Side-chain requirements of a minibinder for ribosomal RNA large subunit methyltransferase H

A phenylalanine set in a loop was the most distinctive residue of the site studied on bacterial ribosomal RNA large subunit methyltransferase H. Elsewhere, the site offered leucine-rich helices interspersed with polar and charged side chains.

Target sequence: MKLKVVTVGKMSLKPVRTLVEEYQKRISHYLSIELLVRKSVEDLLSKWDSKEEVVILEERGKSFTSVQFSKWLEEKQNRSVKTMTFLIGPAEGWPESVKSKANFALSLSSFTLQHELALVLLMEQIYRACTILKGEPYHK

Starting binder, a 63-residue miniprotein of four helices: MSEAWRKMFSSVTPEEMKEALRQIVKKMSREDIERMAQALKASGGPIINEIYELLQEVVRELQ

The predicted pose of the binder on its target:
Amino acid sequence: MKLKVVTVGKMSLKPVRTLVEEYQKRISHYLSIELLVRKSVEDLLSKWDSKEEVVILEERGKSFTSVQFSKWLEEKQNRSVKTMTFLIGPAEGWPESVKSKANFALSLSSFTLQHELALVLLMEQIYRACTILKGEPYHK
Amino acid sequence: MSEAWRKMFSSVTPEEMKEALRQIVKKMSREDIERMAQALKASGGPIINEIYELLQEVVRELQ
């Protein structure tokens, strides 16, 4: 299974980009992962691939414990999902045109995080899920 | 707690991350900063906890 993590908007903070790239390197030992940027919601919609499993990050989405999140990812691999794509949206949230097309809504918090911090948190949760599934020490 | 951060310390220093957090909070209300802090704390994990602690330092500087 290949992972994509797509942000709508620029990543302007170098320390955040560096941290995200460090997580990407660690995750790549377990799963193929690609980081992408879209300039706008319109750009995102124009490049939408309906064959991918698309997950939007949204405050009112489903919340998981780290163990639940790891099992959910494992279930997608077991169902032979080829590509799973996580979308991190603009500060104002997702329009209905995106919500109606997504396969799942995931919540990392009860408050909409700044998108660069949301990206760091998502990458950490993905890495943690990888270590749980392999039985490696990272998850407390 | 800083073991995971130590591994990343060669790439990003705490002071560099604090400056990034200062830029993020510049555009936010105190109420939104506090909600963001609570969200980071609730997520857990060693790296996220370090970011939370640095954010608390930044918040104290604003007072």

That phenylalanine, target F111, initially lay against binder helix 3. Helix 2 covered target L13, P15, L19 and L117, helix 4 reached L121 and E124, and helix 1 met Y23. All structures and binding effects described here came from computation rather than experiment. Each variant was built on the template, the best design up to that point, and its changes were carried forward only if it outperformed that template.

(1) R35N changed a helix 3 residue resting on target F111, and I51M changed a helix 4 residue that only grazed target L19 and V120. The variant outperformed the starting design in silico and became the template. Binder N35 stayed against F111 and M51 settled onto L19 and V120, although binder E16 and D32 lost their respective contacts with target P15 and F111. The longer methionine may have reached the hydrophobic patch more easily, but neither change was tested alone.

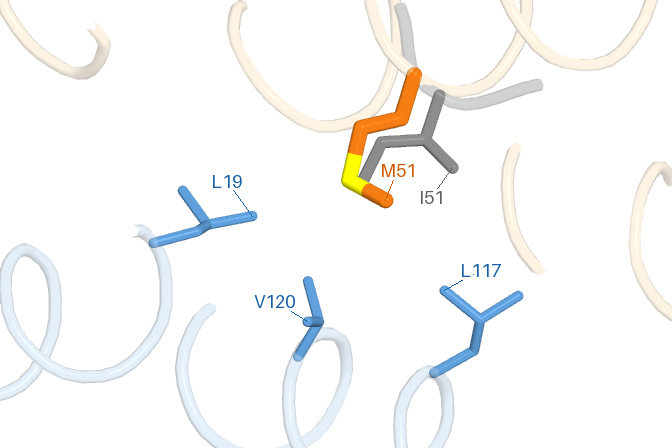
The I51M change, with the old side chain in gray, the new one in orange, and target L19, L117 and V120 in blue. Each close-up shows one of several predicted models, with close polar atoms joined by dashes; the text counts only contacts that most of the models share.

(2) M36Q replaced a helix 3 methionine that lay against target L117. This change was expected to help greatly, and it joined R35N and I51M in the template. Binder Q36 retained L117, added target L113, and hydrogen-bonded to the backbone of target T112 and Q114. Glutamine has about the reach of methionine but ends in an amide, which probably satisfied exposed backbone groups of the loop without sacrificing packing.

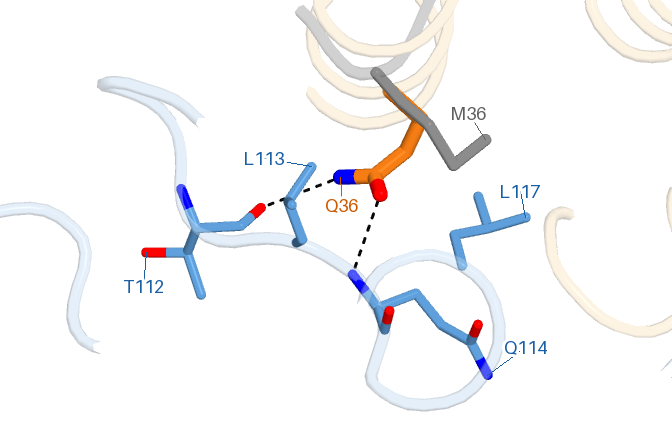
M36Q with target T112, L113, Q114 and L117.

(3) M17A shortened a helix 2 residue covering target P15 and L19, while G45R replaced a loop glycine that brushed target E124 and R128. In silico, the pair underperformed by a wide margin. Binder A17 held no lasting contact. Binder R45 formed a salt bridge with E124 and hydrogen bonds to target Q125 and the L121 backbone, but approached the positive R128, and binder S43 lost its bonds to Q125 and R128. Lost packing, repulsion and a disturbed loop could each have outweighed the gains.

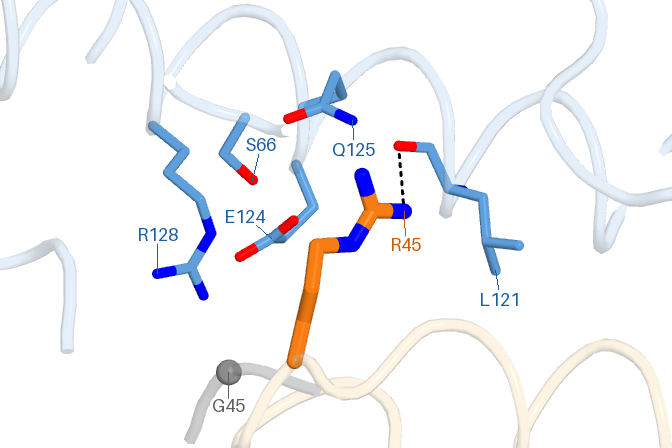
G45R among target L121, E124, Q125 and R128.

(4) G45S altered only that glycine, at the fringe of target E124 and R128. The serine was expected to hurt. It rested on E124, but binder S43 and G44 lost their backbone hydrogen bonds to R128, and S43 also released target Q125. Since both replacements disrupted S43, the turn probably depended on a backbone shape that glycine adopts most readily.

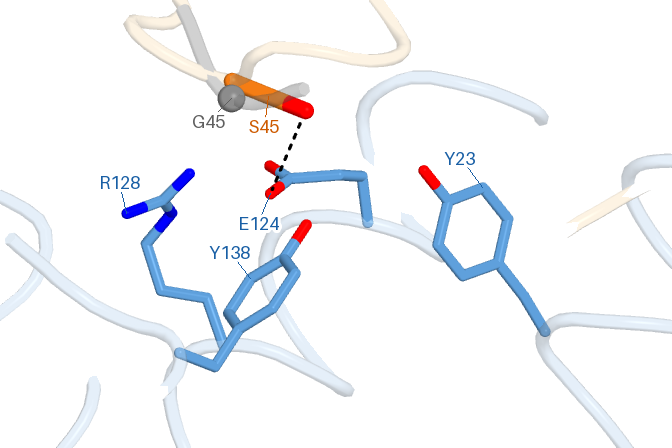
G45S with target Y23, E124, R128 and Y138.

(5) F9H changed a helix 1 residue with no persistent target contact, and Q23E changed a helix 2 residue lying on target L13. The variant performed about as well as the template in silico and was not kept. Binder H9 skimmed target L19 and E22, while E23 still met L13, presumably because glutamate and glutamine share the same hydrocarbon stem.

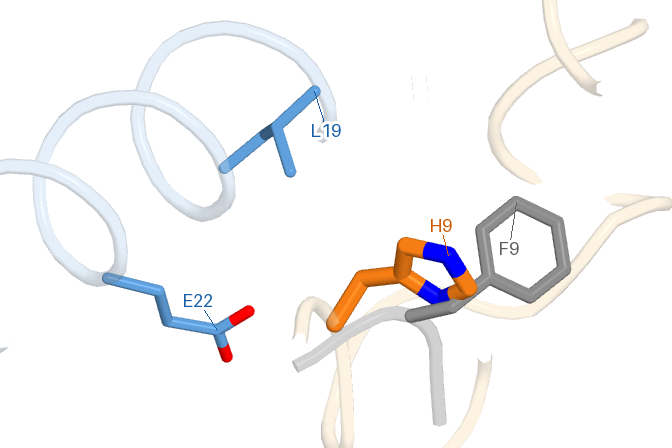
F9H beside target L19 and E22.

(6) K7H and S11P altered helix 1 residues in faint contact with target R26 and T18, respectively. Together they were expected neither to help nor to hurt. Binder H7 made no steady contact, P11 sat against T18, and binder M8 left target Y23. Either these contacts mattered little or the gains and losses cancelled.

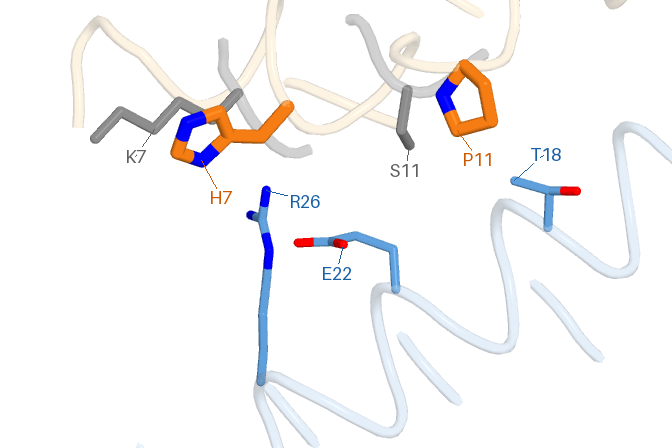
S11P and K7H with target T18, E22 and R26.

(7) Q36L replaced the glutamine bonded to the backbone of target T112 and Q114, and I48L changed a helix 4 residue seated on target L121 and E124. The variant underperformed heavily in silico. Binder L36 retained only target L117, and L48 only E124. Binder L40 also left L121, and S43 lost its bond to target Q125. Leucine's side chain cannot hydrogen-bond, a plausible cause given variant 2, though I48L may have contributed.

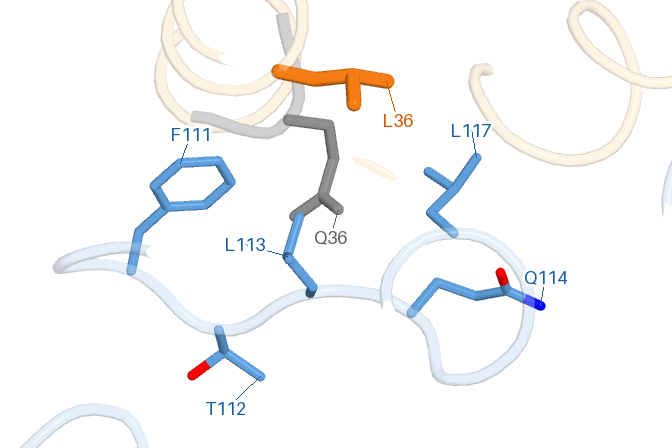
Q36L with target F111, T112, L113, Q114 and L117.

(8) I24H changed a helix 2 residue nestled among target L13, Q114 and L117, and S43D changed the serine bonded to target Q125 and R128. The combination was expected to hurt severely. Binder H24 kept the same neighbours, but Q23 and M28 lost target L13 and Q114, respectively. Binder D43 preserved the hydrogen bonds and gained a salt bridge with R128, yet lay near the negative target E124. Either that repulsion or a polar ring between leucines could have been responsible.

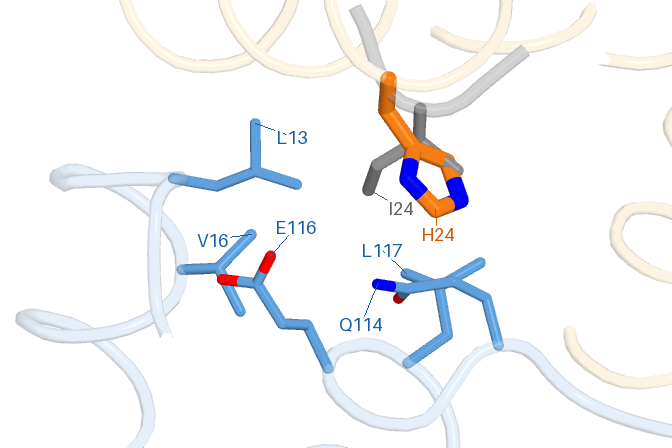
I24H amid target L13, V16, Q114, E116 and L117.

(9) P46K replaced the proline at the start of helix 4, which leaned on target Y138. This variant underperformed the template in silico. The lysine found no stable partner, and the hydrogen bonds that binder S43 and G44 had made around target Q125 and R128 disappeared. Proline probably both packed against the tyrosine and held the preceding turn in shape.

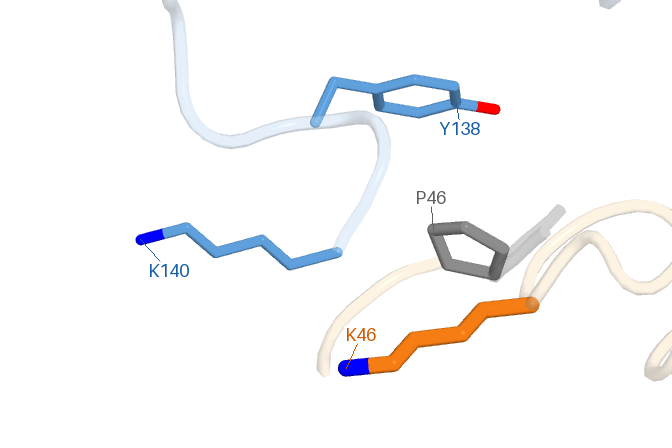
P46K near target Y138 and K140.

(10) I24Q replaced the isoleucine touching target L13, Q114 and L117, and L40K replaced a helix 3 leucine lying on target L121. In silico, the result fell far below the template. Binder Q24 lost L117, while K40 left L121 and merely grazed target S110 and F111. Both changes put polar groups where leucines had been covered, which likely weakened hydrophobic packing, although their shares could not be separated.

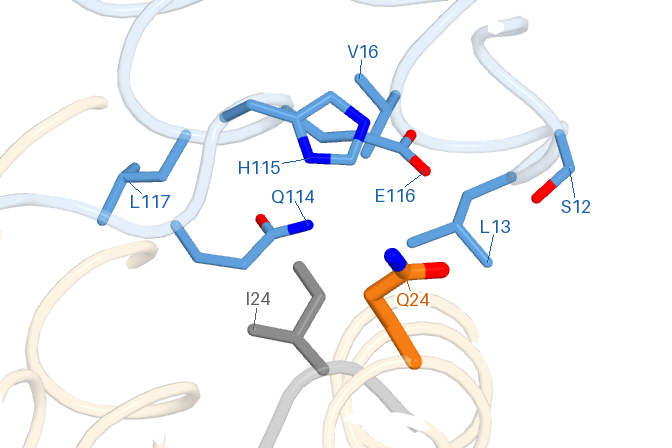
I24Q with target residues including L13, Q114 and L117.

(11) M8E changed a helix 1 methionine that spanned target E22, Y23 and R26. No appreciable effect on binding was expected. Binder E8 kept only a glancing contact with R26, while S11 gained a hydrogen bond to E22. The methionine's packing thus appeared dispensable, or easily compensated.

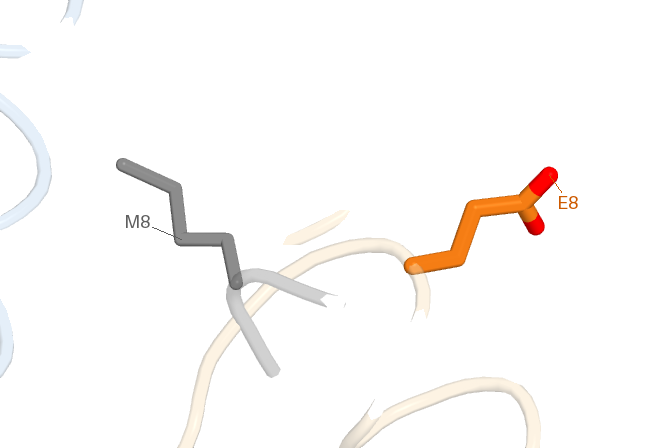
M8E, with the old binder laid onto the new pose and no target residue close enough to be drawn.

(12) K7R replaced a helix 1 lysine that scarcely reached target R26. The variant was roughly level with the template in silico. Binder R7 made a backbone hydrogen bond to R26, and M17 gained contact with target V16, but these additions brought no evident benefit.

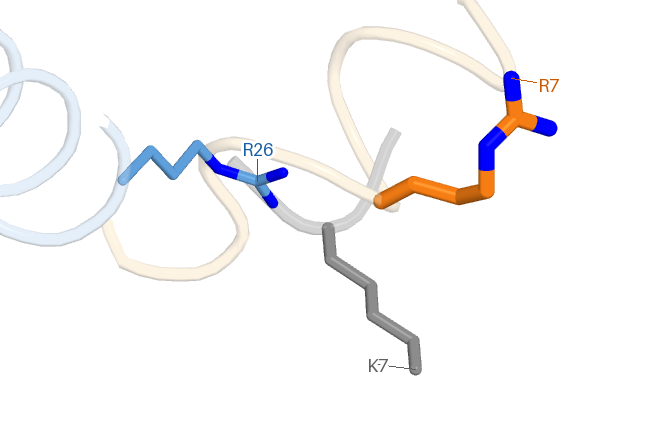
K7R beside target R26.

(13) M8E was combined with S11G, replacing the methionine on target E22, Y23 and R26 and the serine that brushed target T18. The pair was expected to make little difference. Binder E8 bonded to R26 through its backbone, G11 remained marginal at T18, and F9 came to rest on T18. The first helix seemed able to exchange one set of contacts for another at little cost.

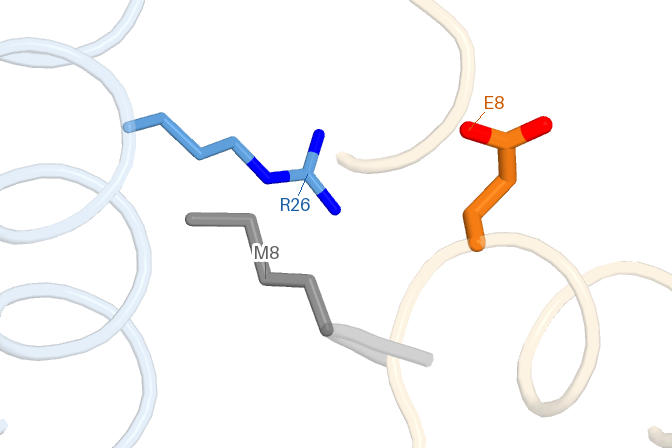
M8E near target R26, with the old binder laid onto the new pose.

(14) S11T changed the serine lightly touching target T18, and A20L enlarged a helix 2 alanine set against target L13 and P15. These changes were expected to hurt. Binder T11 remained peripheral and L20 added target V16, but binder E16 and M17 both lost P15. As other replacements of S11 had been tolerated, the likelier explanation was that leucine's bulk shifted helix 2, though this was not isolated.

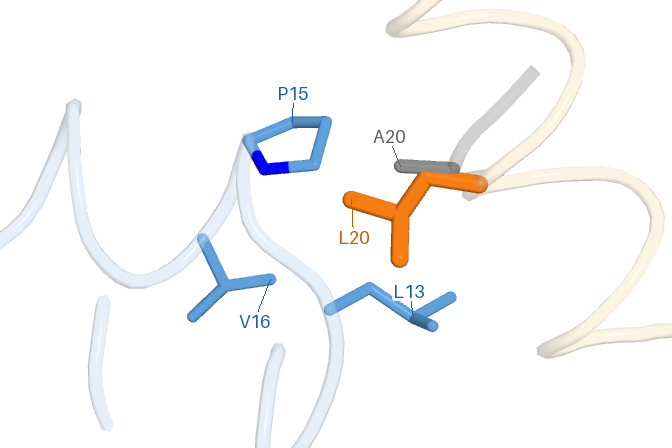
A20L with target L13, P15 and V16.

(15) I47W and I48Y placed aromatic rings in helix 4, where binder I47 had touched target L19 and I48 had touched target L121 and E124. The variant greatly underperformed in silico. Binder W47 lay on target V120, L121 and E124, and Y48 kept L121 and bonded to target Q125. However, binder M8, M17 and Q36 lost target Y23, L19 and L117, respectively, suggesting that the rings had pushed other helices out of position.

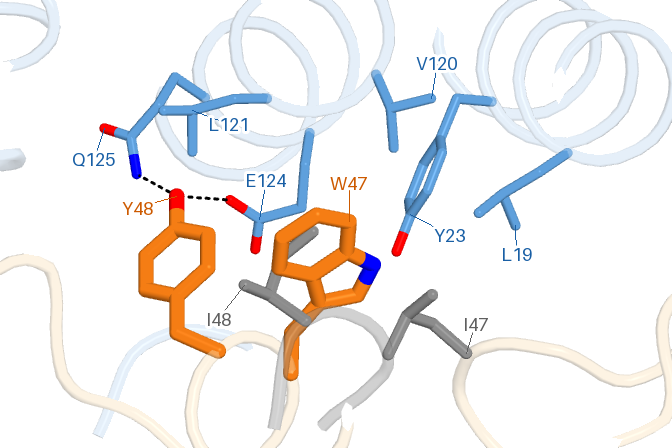
I47W and I48Y with target L19, Y23, V120, L121, E124 and Q125.

(16) F9H, now alone, replaced the phenylalanine that lacked a regular target partner. Performance in silico was essentially unchanged. Binder H9 skirted target E22 and R26, while binder S10 and S11 gained hydrogen bonds to E22. Such bonds may have offered little over those the same groups could make with water.

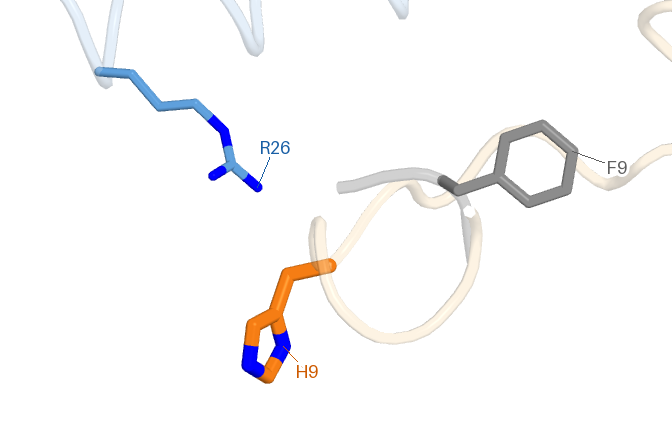
F9H near target R26, with the old binder superposed on the new pose.

(17) M8Q changed the methionine lying across target E22, Y23 and R26, and E16N changed a helix 2 glutamate adjoining target P15. The template outperformed this variant in silico. Binder Q8 hydrogen-bonded to R26 and N16 kept P15, but M51 lost target V120. The earlier tolerance of M8E pointed tentatively to E16N, although the local contacts offered no clear explanation.

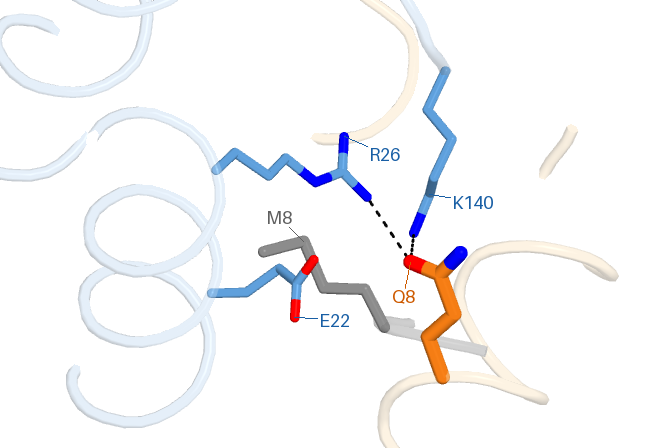
M8Q with target E22, R26 and K140, the old binder being laid onto the new pose.

(18) L21N replaced a helix 2 leucine in slight contact with target L117, and Q23Y replaced the glutamine on target L13. Together they were expected to hurt badly. Binder Y23 kept L13, whereas N21 had no lasting contact. Farther away, binder L40, S43 and G44 lost contacts with target L121, Q125 and R128, respectively. Binder L21 may have supported the helical bundle itself, though an effect of the tyrosine could not be excluded.

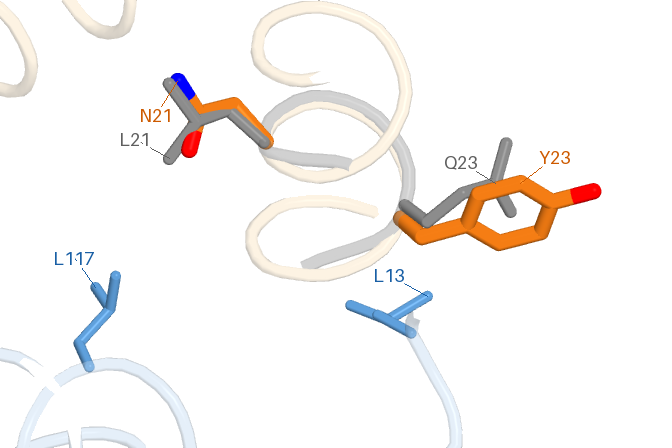
Q23Y and L21N with target L13 and L117.

The best design overall was variant 2, carrying R35N, M36Q and I51M. It far outperformed the starting design in silico, and its interface was predicted with confidence.

Final sequence: MSEAWRKMFSSVTPEEMKEALRQIVKKMSREDIENQAQALKASGGPIINEMYELLQEVVRELQ

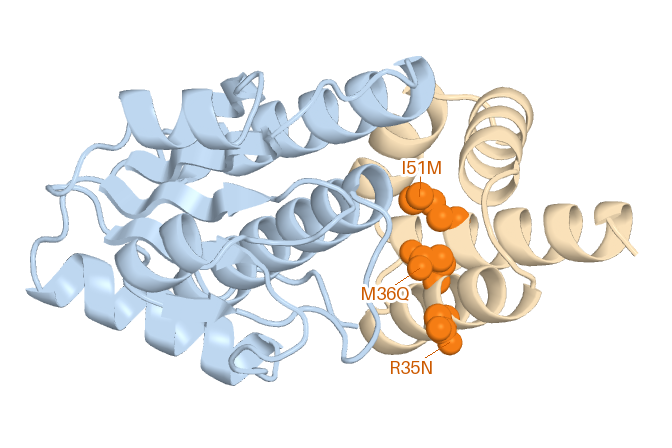
The whole final complex, with the target in pale blue, the binder in pale orange, and side chains that differ from the start as orange spheres.

The predictions favored a binder that covered the target's hydrophobic surface while pairing with the backbone of its loop. The clearest preference was for glutamine at binder position 36, bonded to target T112 and Q114. Around it, the favored design used moderately sized nonpolar side chains: M17 on target P15 and L19, I24 between target L13 and L117, L40 and I48 on target L121, I47 on target L19, and M51 on target V120. It also had a small A20, a nonpolar L21, and N35 against target F111. The evidence for all these surrounding positions came from paired changes.

Single changes supported keeping binder G45 and P46, which apparently positioned S43 and G44 to bond with the target around Q125 and R128. Helix 1 tolerated several replacements but rewarded none. The predictions argued against polar groups at the hydrophobic positions, extra bulk at binder positions 20, 47 and 48, and new charges beside target E124 and R128, where a salt bridge to one came with a like charge close to the other.